Scientist: The target is a Gyd domain protein from Halococcus. Its sequence is: MQTWLSLVEADGAEFQDLQELASLWGDINLEVEELDAEMIDTYALLGRFDFLLVFEAPDRDTVFELSLAAERHGLDMTTMEGVPIEHFGHLIDE

The starting design is a 63-residue minibinder with three helices: SEKEKRQKIQFLAIWLIVFLRRKGVKTEDLAEILEEISKIAEENKDKAIEVLEEMLEEVFKSQ

Folding the sequences together gives this model.
């Protein structure tokens, strides 16, 4: 399992009511369960990007499948592998 | 569970911020909203979810 960080742009996501958001929540949970991935943390970003995802996944193929699933929901993921540095753990803790 | 509630709060809060930014709400106001939600969630996660859902419903009504 490797740690991955994804900057997300939500510009392509449109919702008209709370029920559509609930459906997205359900879809995301099912899609993550079907892939060998685990959400570690999520941050709202108040700048160019909309949010940051920190997750564990076993390989790049799993990350690619997550990116395709996100694109189906109008989310554009820019994903990079995070490698822990013993002395600089802030990047992982956020 | 507590983990599931925390994740739901994060999900709802993120989408609230996305929609408010689209409506032109300024960054300082968004930061205040997130701070208020965080304080509520520290005391009562069920209440934080309720507040977030109410705010999202207001956003959707104004579209």

What is the site like?

Colleague: The target offers a hydrophobic helical surface, including L18, L21, L24 and W25, with F15 on a nearby loop. Beside it, strands carry T42, F51 and the acidic E38, D41 and D50. All the structures and outcomes we discuss are computed predictions, unverified by measurement.

Scientist: The first step is W15F+E32K. Binder W15, in helix 1, rests against target A10, A13, F15, L21, L24 and L75, while binder E32, in helix 2, has no steady contact. Does this weaken or strengthen the predicted grip?

Colleague: Neither, it is essentially unchanged, so the start remains the working design. The smaller ring loses target A10 and A13 but keeps the larger hydrophobic partners, which may suffice. The lysine makes no steady contact.

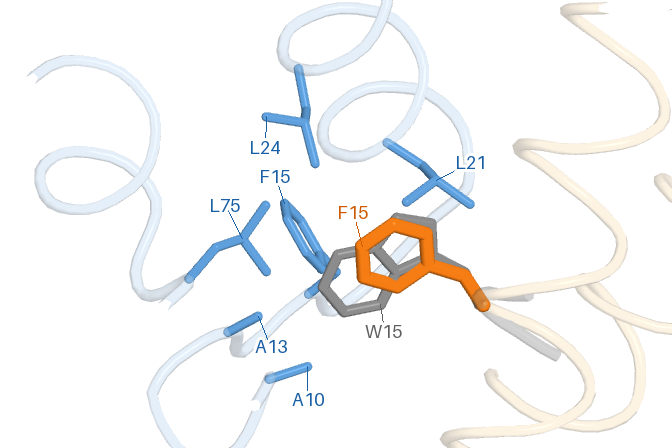
W15F beside target A10, A13, F15, L21, L24 and L75, with the old side chain gray, the new one orange and target residues blue. Only one of the repeated predictions is pictured each time, with dashes for its possible hydrogen bonds; a bond that most other predictions lack is treated as absent in the text.

Scientist: Next is F11L+L30F. Binder F11, in helix 1, touches target L21, L24 and W25, and binder L30, in helix 2, touches target L46. Could this cost some grip?

Colleague: Yes, the predicted grip loosens, and the pair is dropped. No reliable pose emerges. Leucine may underfill the ring's space, or phenylalanine may crowd the target loop.

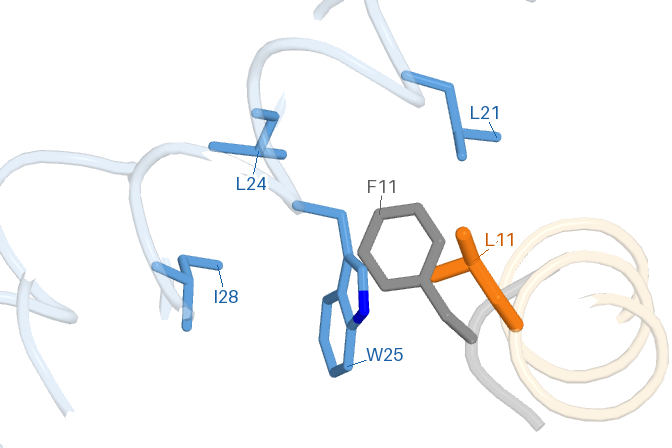
F11L with target L21, L24, W25 and I28.

Scientist: In helix 3, binder E57 touches target L18, and binder F60 covers target F15 through L18, plus L21. Does E57V+F60N sacrifice binding strength?

Colleague: Yes, predicted strength falls, so we keep the start. The binder's placement is uncertain. Trading a broad ring for a small polar amide plausibly costs packing, though the valine could contribute.

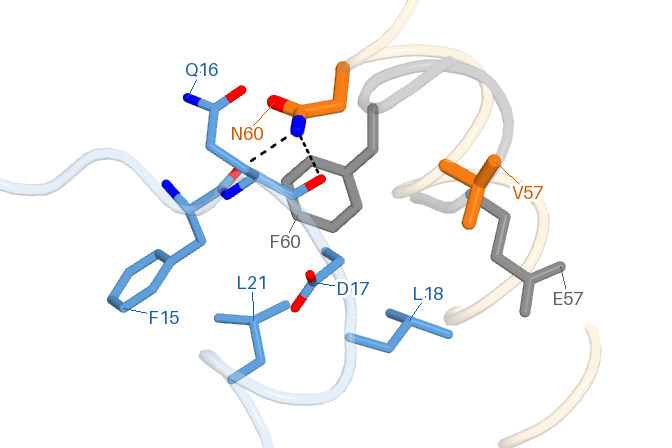
E57V+F60N with target F15, Q16, D17, L18 and L21.

Scientist: Back to binder W15, in its hydrophobic pocket. Does W15F alone strengthen binding?

Colleague: No, predicted binding stays about the same, and tryptophan stays. Phenylalanine again reaches target F15, L21, L24 and L75, suggesting that a smaller nonpolar ring can do the main job.

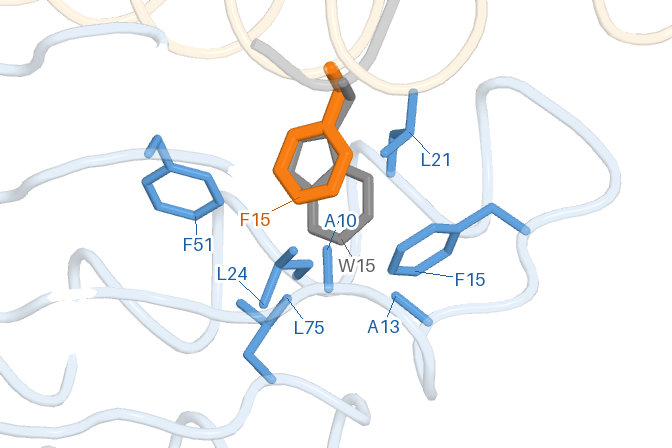
W15F with target A10, A13, F15, L21, L24, F51 and L75.

Scientist: Binder F19, in helix 1, meets target F15, and binder L56, in helix 3, meets target L18 and L21. Does F19L+L56Y weaken or strengthen the grip?

Colleague: It weakens the predicted grip and is set aside. Tyrosine may be too bulky or polar between those leucines, but without a dependable pose the cause stays open.

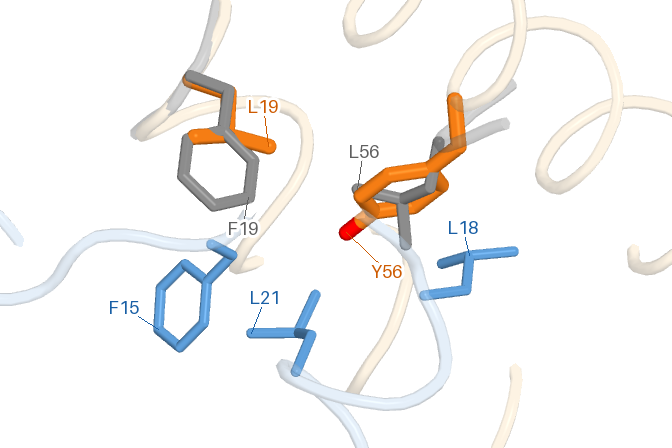
F19L+L56Y with target F15, L18 and L21.

Scientist: Binder V18, in helix 1, lies against target D50. Could V18R cost some grip?

Colleague: No, the predicted grip tightens, and V18R enters the working design. Arginine forms salt bridges with target D11 and D50, hydrogen-bonds to the backbone of target A10 and lies against target F51. A long, positive side chain seems to suit this acidic spot, even though binder R21 and R22 lose some backbone hydrogen bonds.

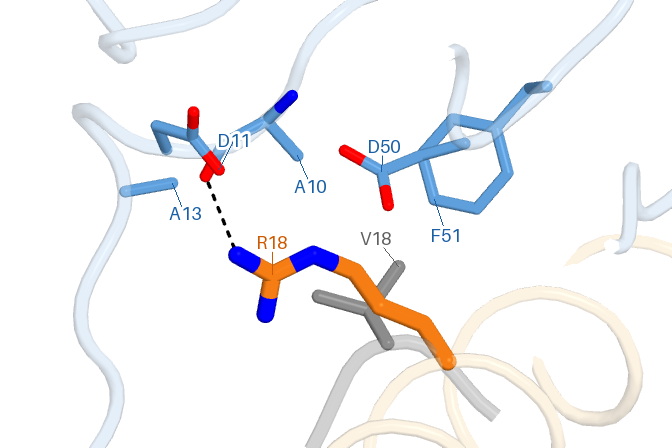
V18R with target A10, D11, A13, D50 and F51.

Scientist: Binder L56 sits against target L18 and L21, and the binder's terminal Q63 only grazes target F15 and Q16. Does L56N+Q63Y sacrifice binding strength?

Colleague: Yes, the predicted loss is large, and neither mutation is kept. There is no trustworthy pose. Asparagine would suit a leucine patch poorly, but its effect cannot be separated from the tyrosine's.

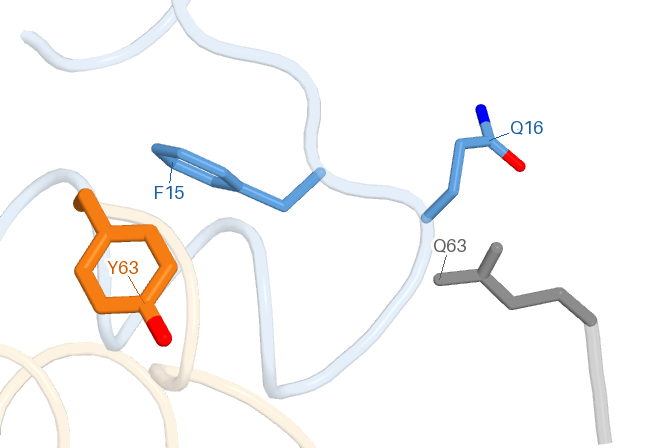
Q63Y, laid onto the earlier design's pose, with target F15 and Q16.

Scientist: In helix 1, binder K8 leans on target W25. Binder R21 touches target L46, hydrogen-bonds to the backbone of target G47 and pairs with target D50. Does K8E+R21A strengthen binding?

Colleague: No, predicted binding gets weaker, so the working design stands. The new contacts are unresolved. Alanine cannot supply arginine's polar bonds, which is one possible cause.

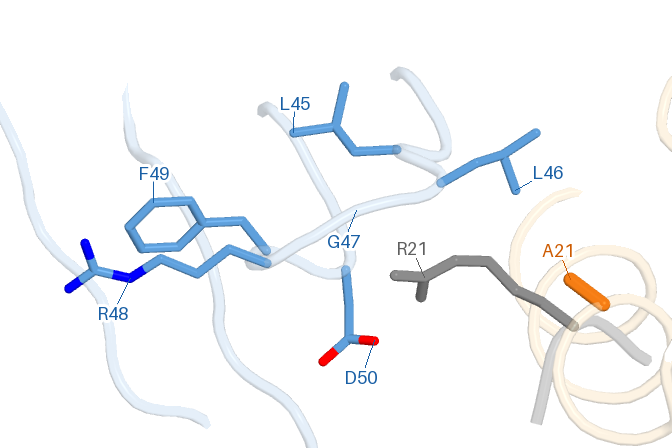
R21A with target L45 through D50.

Scientist: Binder E4, early in helix 1, brushes target W25, and binder W15 now touches target A10, F15, L21, L24, F51 and L75. Does E4R+W15Y weaken or strengthen the grip?

Colleague: It greatly weakens the predicted grip and is discarded. No clear pose emerges. Since phenylalanine is tolerated earlier, burying tyrosine's hydroxyl may be costly, though E4R could also matter.

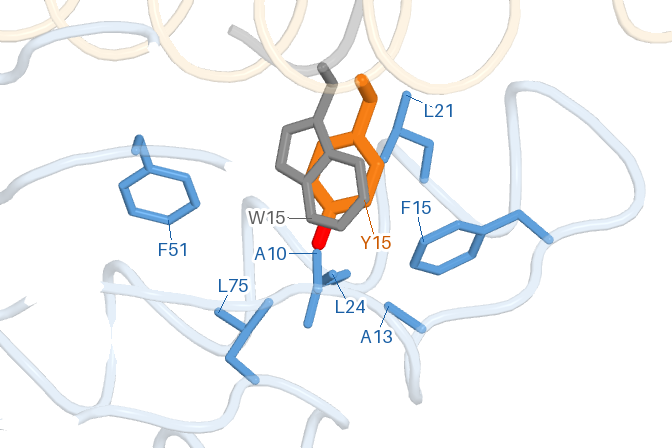
W15Y with target A10, A13, F15, L21, L24, F51 and L75.

Scientist: Binder Q7 and K8, in helix 1, both rest on target W25. Could Q7L+K8E cost some grip?

Colleague: No, the modelled grip tightens, and both join the working design. Both still touch target W25, and leucine also reaches target M39. Binder R6 gains a salt bridge to target D41 and a hydrogen bond to the backbone of target I40. Better contact along the strand may explain the gain, but neither mutation is isolated.

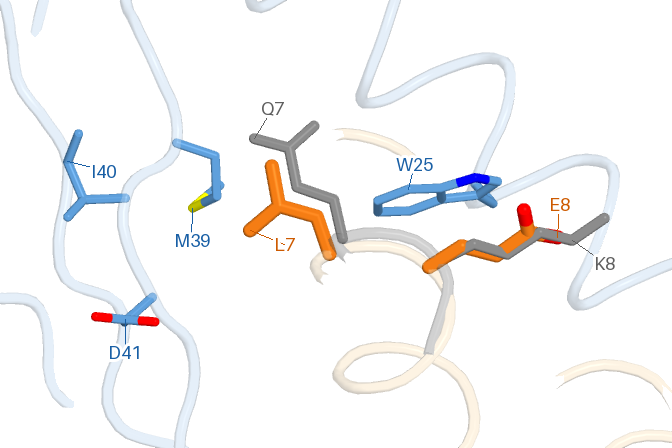
Q7L+K8E with target W25, M39, I40 and D41.

Scientist: Binder E8 touches target W25, while binder Q10, in the same helix, hydrogen-bonds to target D41 and T42, including the latter's backbone. Does E8K+Q10L sacrifice binding strength?

Colleague: Yes, predicted strength drops, and we leave the pair behind. Lysine stays on target W25, and leucine meets target M39, T42, F51 and L53. However, the pose shifts and binder R6 loses its bonds. The added packing apparently fails to repay the lost polar contacts.

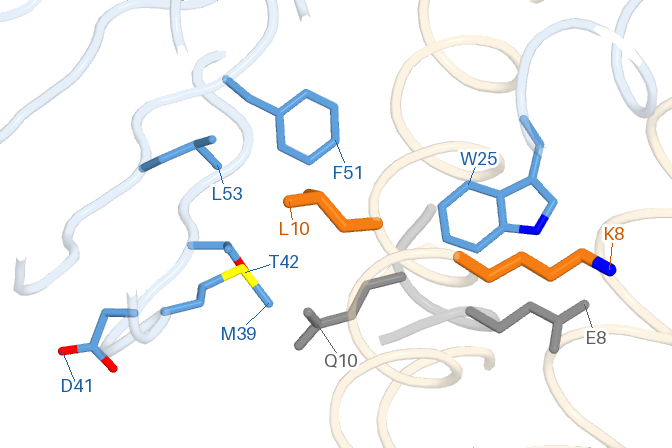
E8K+Q10L with target W25, M39, D41, T42, F51 and L53.

Scientist: With binder E8 on target W25, and binder F60 across target F15 through L18 and L21, does E8K+F60L strengthen binding?

Colleague: No, computed binding stays about the same, and the working design is unchanged. Lysine keeps target W25, while leucine touches only target D17. New hydrogen bonds from binder R21 and Q63 to the target backbone may compensate.

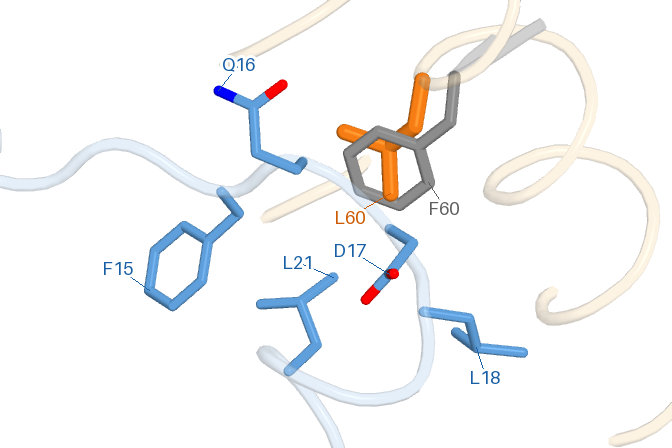
F60L with target F15, Q16, D17, L18 and L21.

Scientist: Binder Q10 bonds to target D41 and T42, and binder E57 touches target L18. Does Q10K+E57G weaken or strengthen the grip?

Colleague: It sharply weakens the predicted grip, so neither is kept. The pose is uncertain. Lysine cannot accept hydrogen bonds as glutamine does, and glycine tends to destabilize helices, so either could contribute.

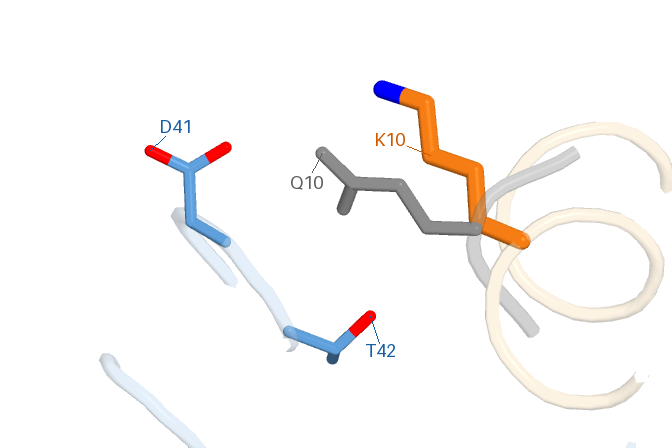
Q10K, laid onto the earlier design's pose, with target D41 and T42.

Scientist: L7V+Q10N shortens both binder L7, on target W25 and M39, and binder Q10, on target D41 and T42. Could that cost some grip?

Colleague: Yes, the predicted grip loosens greatly, and the pair is dropped. The shorter side chains may fail to reach their partners, and both favor helices less, but there is no reliable pose to check.

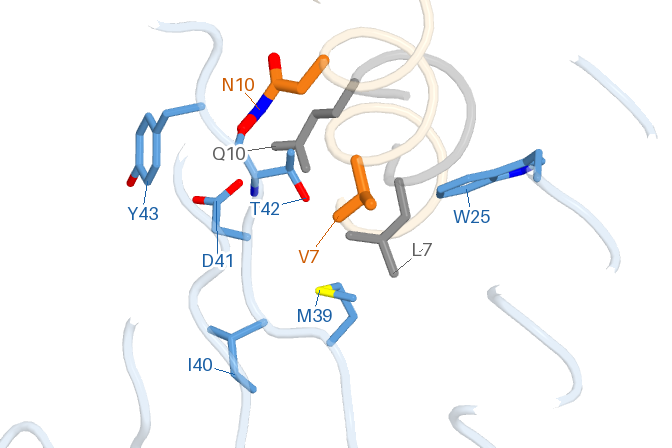
L7V+Q10N with target W25 and M39 through Y43.

Scientist: Now Q10L+F11Y. Binder Q10 has those same hydrogen bonds, and binder F11 sits on target L21, L24 and W25. Does this sacrifice binding strength?

Colleague: Yes, a great deal of predicted strength, so the working design holds. Leucine meets target T42, F51 and L53. Tyrosine keeps the ring's partners, touches target I28 and hydrogen-bonds to the backbone of target L21. Losing glutamine's bonds, binder R6's salt bridge and some of binder I14's strand packing may outweigh those gains.

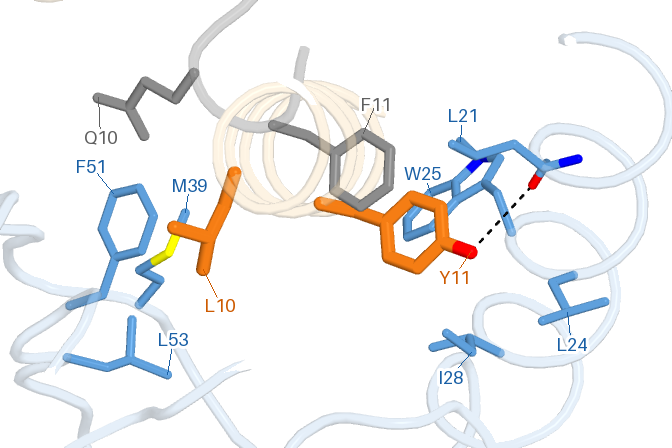
Q10L+F11Y with target L21, L24, W25, I28, M39, F51 and L53.

Scientist: Binder L12, in helix 1, hardly reaches target L18, and binder E50, in helix 3, has no steady contact. Does L12Y+E50K strengthen binding?

Colleague: Yes, predicted binding strengthens, and both are carried forward. Tyrosine settles against target L18, while lysine has no steady partner. The larger ring may improve the fit, though the charge reversal could help indirectly.

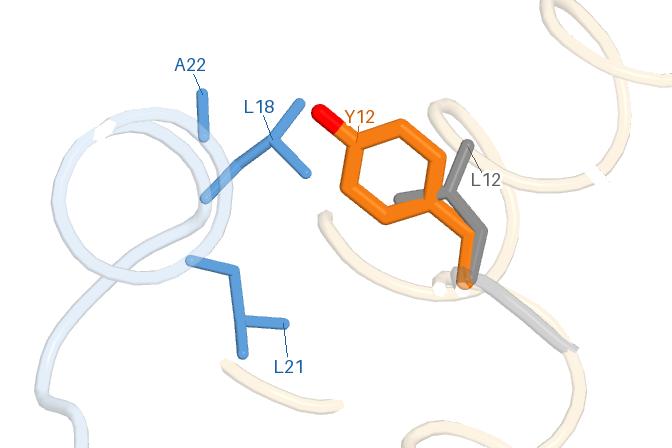
L12Y with target L18, L21 and A22.

Scientist: Binder K39, in helix 2, makes no lasting contact, and binder E53, in helix 3, touches target L18. Does K39R+E53Q weaken or strengthen the grip?

Colleague: It strengthens the predicted grip, and both enter the working design. Glutamine still touches target L18 and arginine finds no steady partner, so the contacts do not explain it. Removing a negative charge near an acidic target might help.

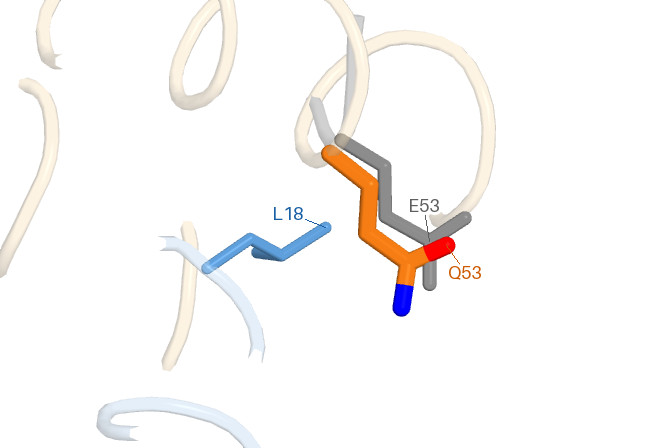
E53Q with target L18.

Scientist: Binder E8 rests on target W25, and binder R21 now touches target L46 and hydrogen-bonds to its backbone. Could E8Q+R21L cost some grip?

Colleague: Yes, the predicted grip is far looser, and neither is kept. Both new residues touch the same partners, but leucine cannot make that hydrogen bond, and binder K3 and R6 lose bonds to the target strand. Those polar losses may be responsible.

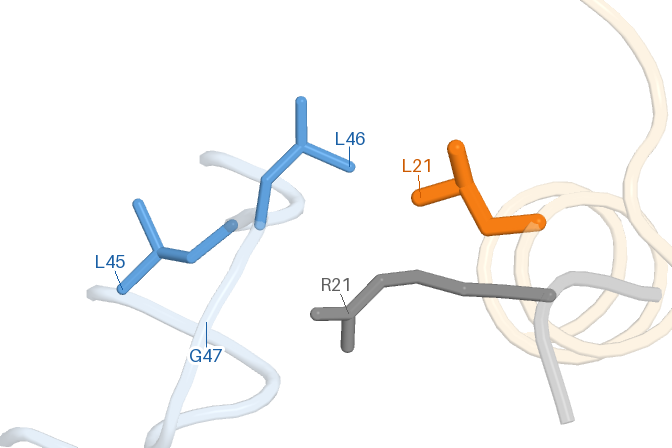
R21L with target L45, L46 and G47.

Scientist: Binder E8 still lies on target W25, and binder F19 now only skims target F15 and L21. Does E8D+F19W strengthen binding?

Colleague: No, predicted binding gets much weaker, and the pair is rejected. Aspartate hydrogen-bonds to target W25 instead of lying against it, and the new tryptophan finds no steady contact. Binder F11, I14 and W15 each lose some packing, which may outweigh new salt bridges to target E14.

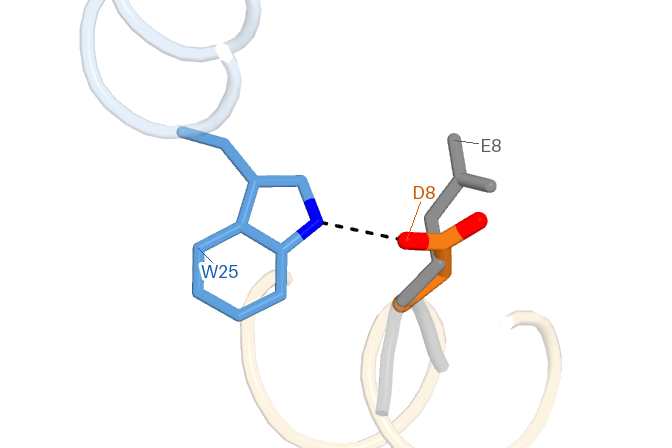
E8D with target W25.

Scientist: Which design comes out best overall?

Colleague: The one carrying Q7L+K8E+L12Y+V18R+K39R+E50K+E53Q. It is predicted to bind far better than the start, with a confidently modelled interface. Its sequence is: SEKEKRLEIQFYAIWLIRFLRRKGVKTEDLAEILEEISRIAEENKDKAIKVLQEMLEEVFKSQ

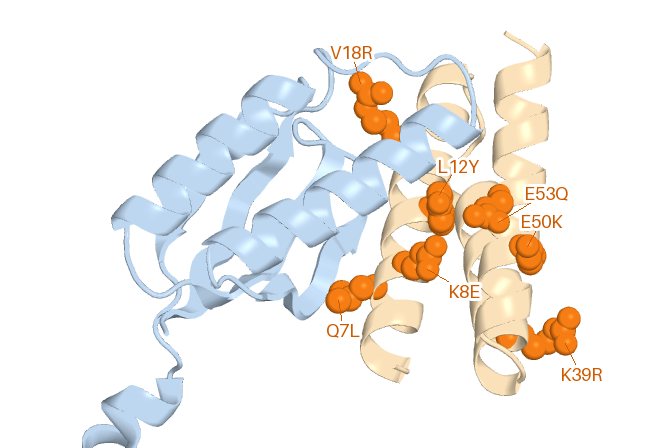
The whole final complex, with the target pale blue, the binder pale orange and side chains that differ from the start as orange spheres.

Scientist: So what does this target want from a binder?

Colleague: The predictions favor a hydrophobic face on helix 1, with polar bonds alongside. Binder F11 and W15 cover target L21 and L24, with phenylalanine also tolerated at binder position 15, and binder L7, I14 and I17 lie on the strands. Binder Y12, Q53, L56, E57 and F60 gather around target L18, though leucine at binder position 60 is tolerated alongside E8K.

The clearest single preference is arginine at binder position 18, reaching target D11 and D50. The favored design also has binder K3, R6 and Q10 bonding along the strand, binder E8 against target W25, and binder R21 bonding to the backbone of target L46.

The cautions come from paired mutations, so they are less certain. The predictions disfavor replacing binder Q10 or R21, adding a hydroxyl to the rings at binder positions 11 and 15, and putting asparagine at binder positions 56 or 60. They favor extra hydrophobic contact where it leaves the neighboring hydrogen bonds intact.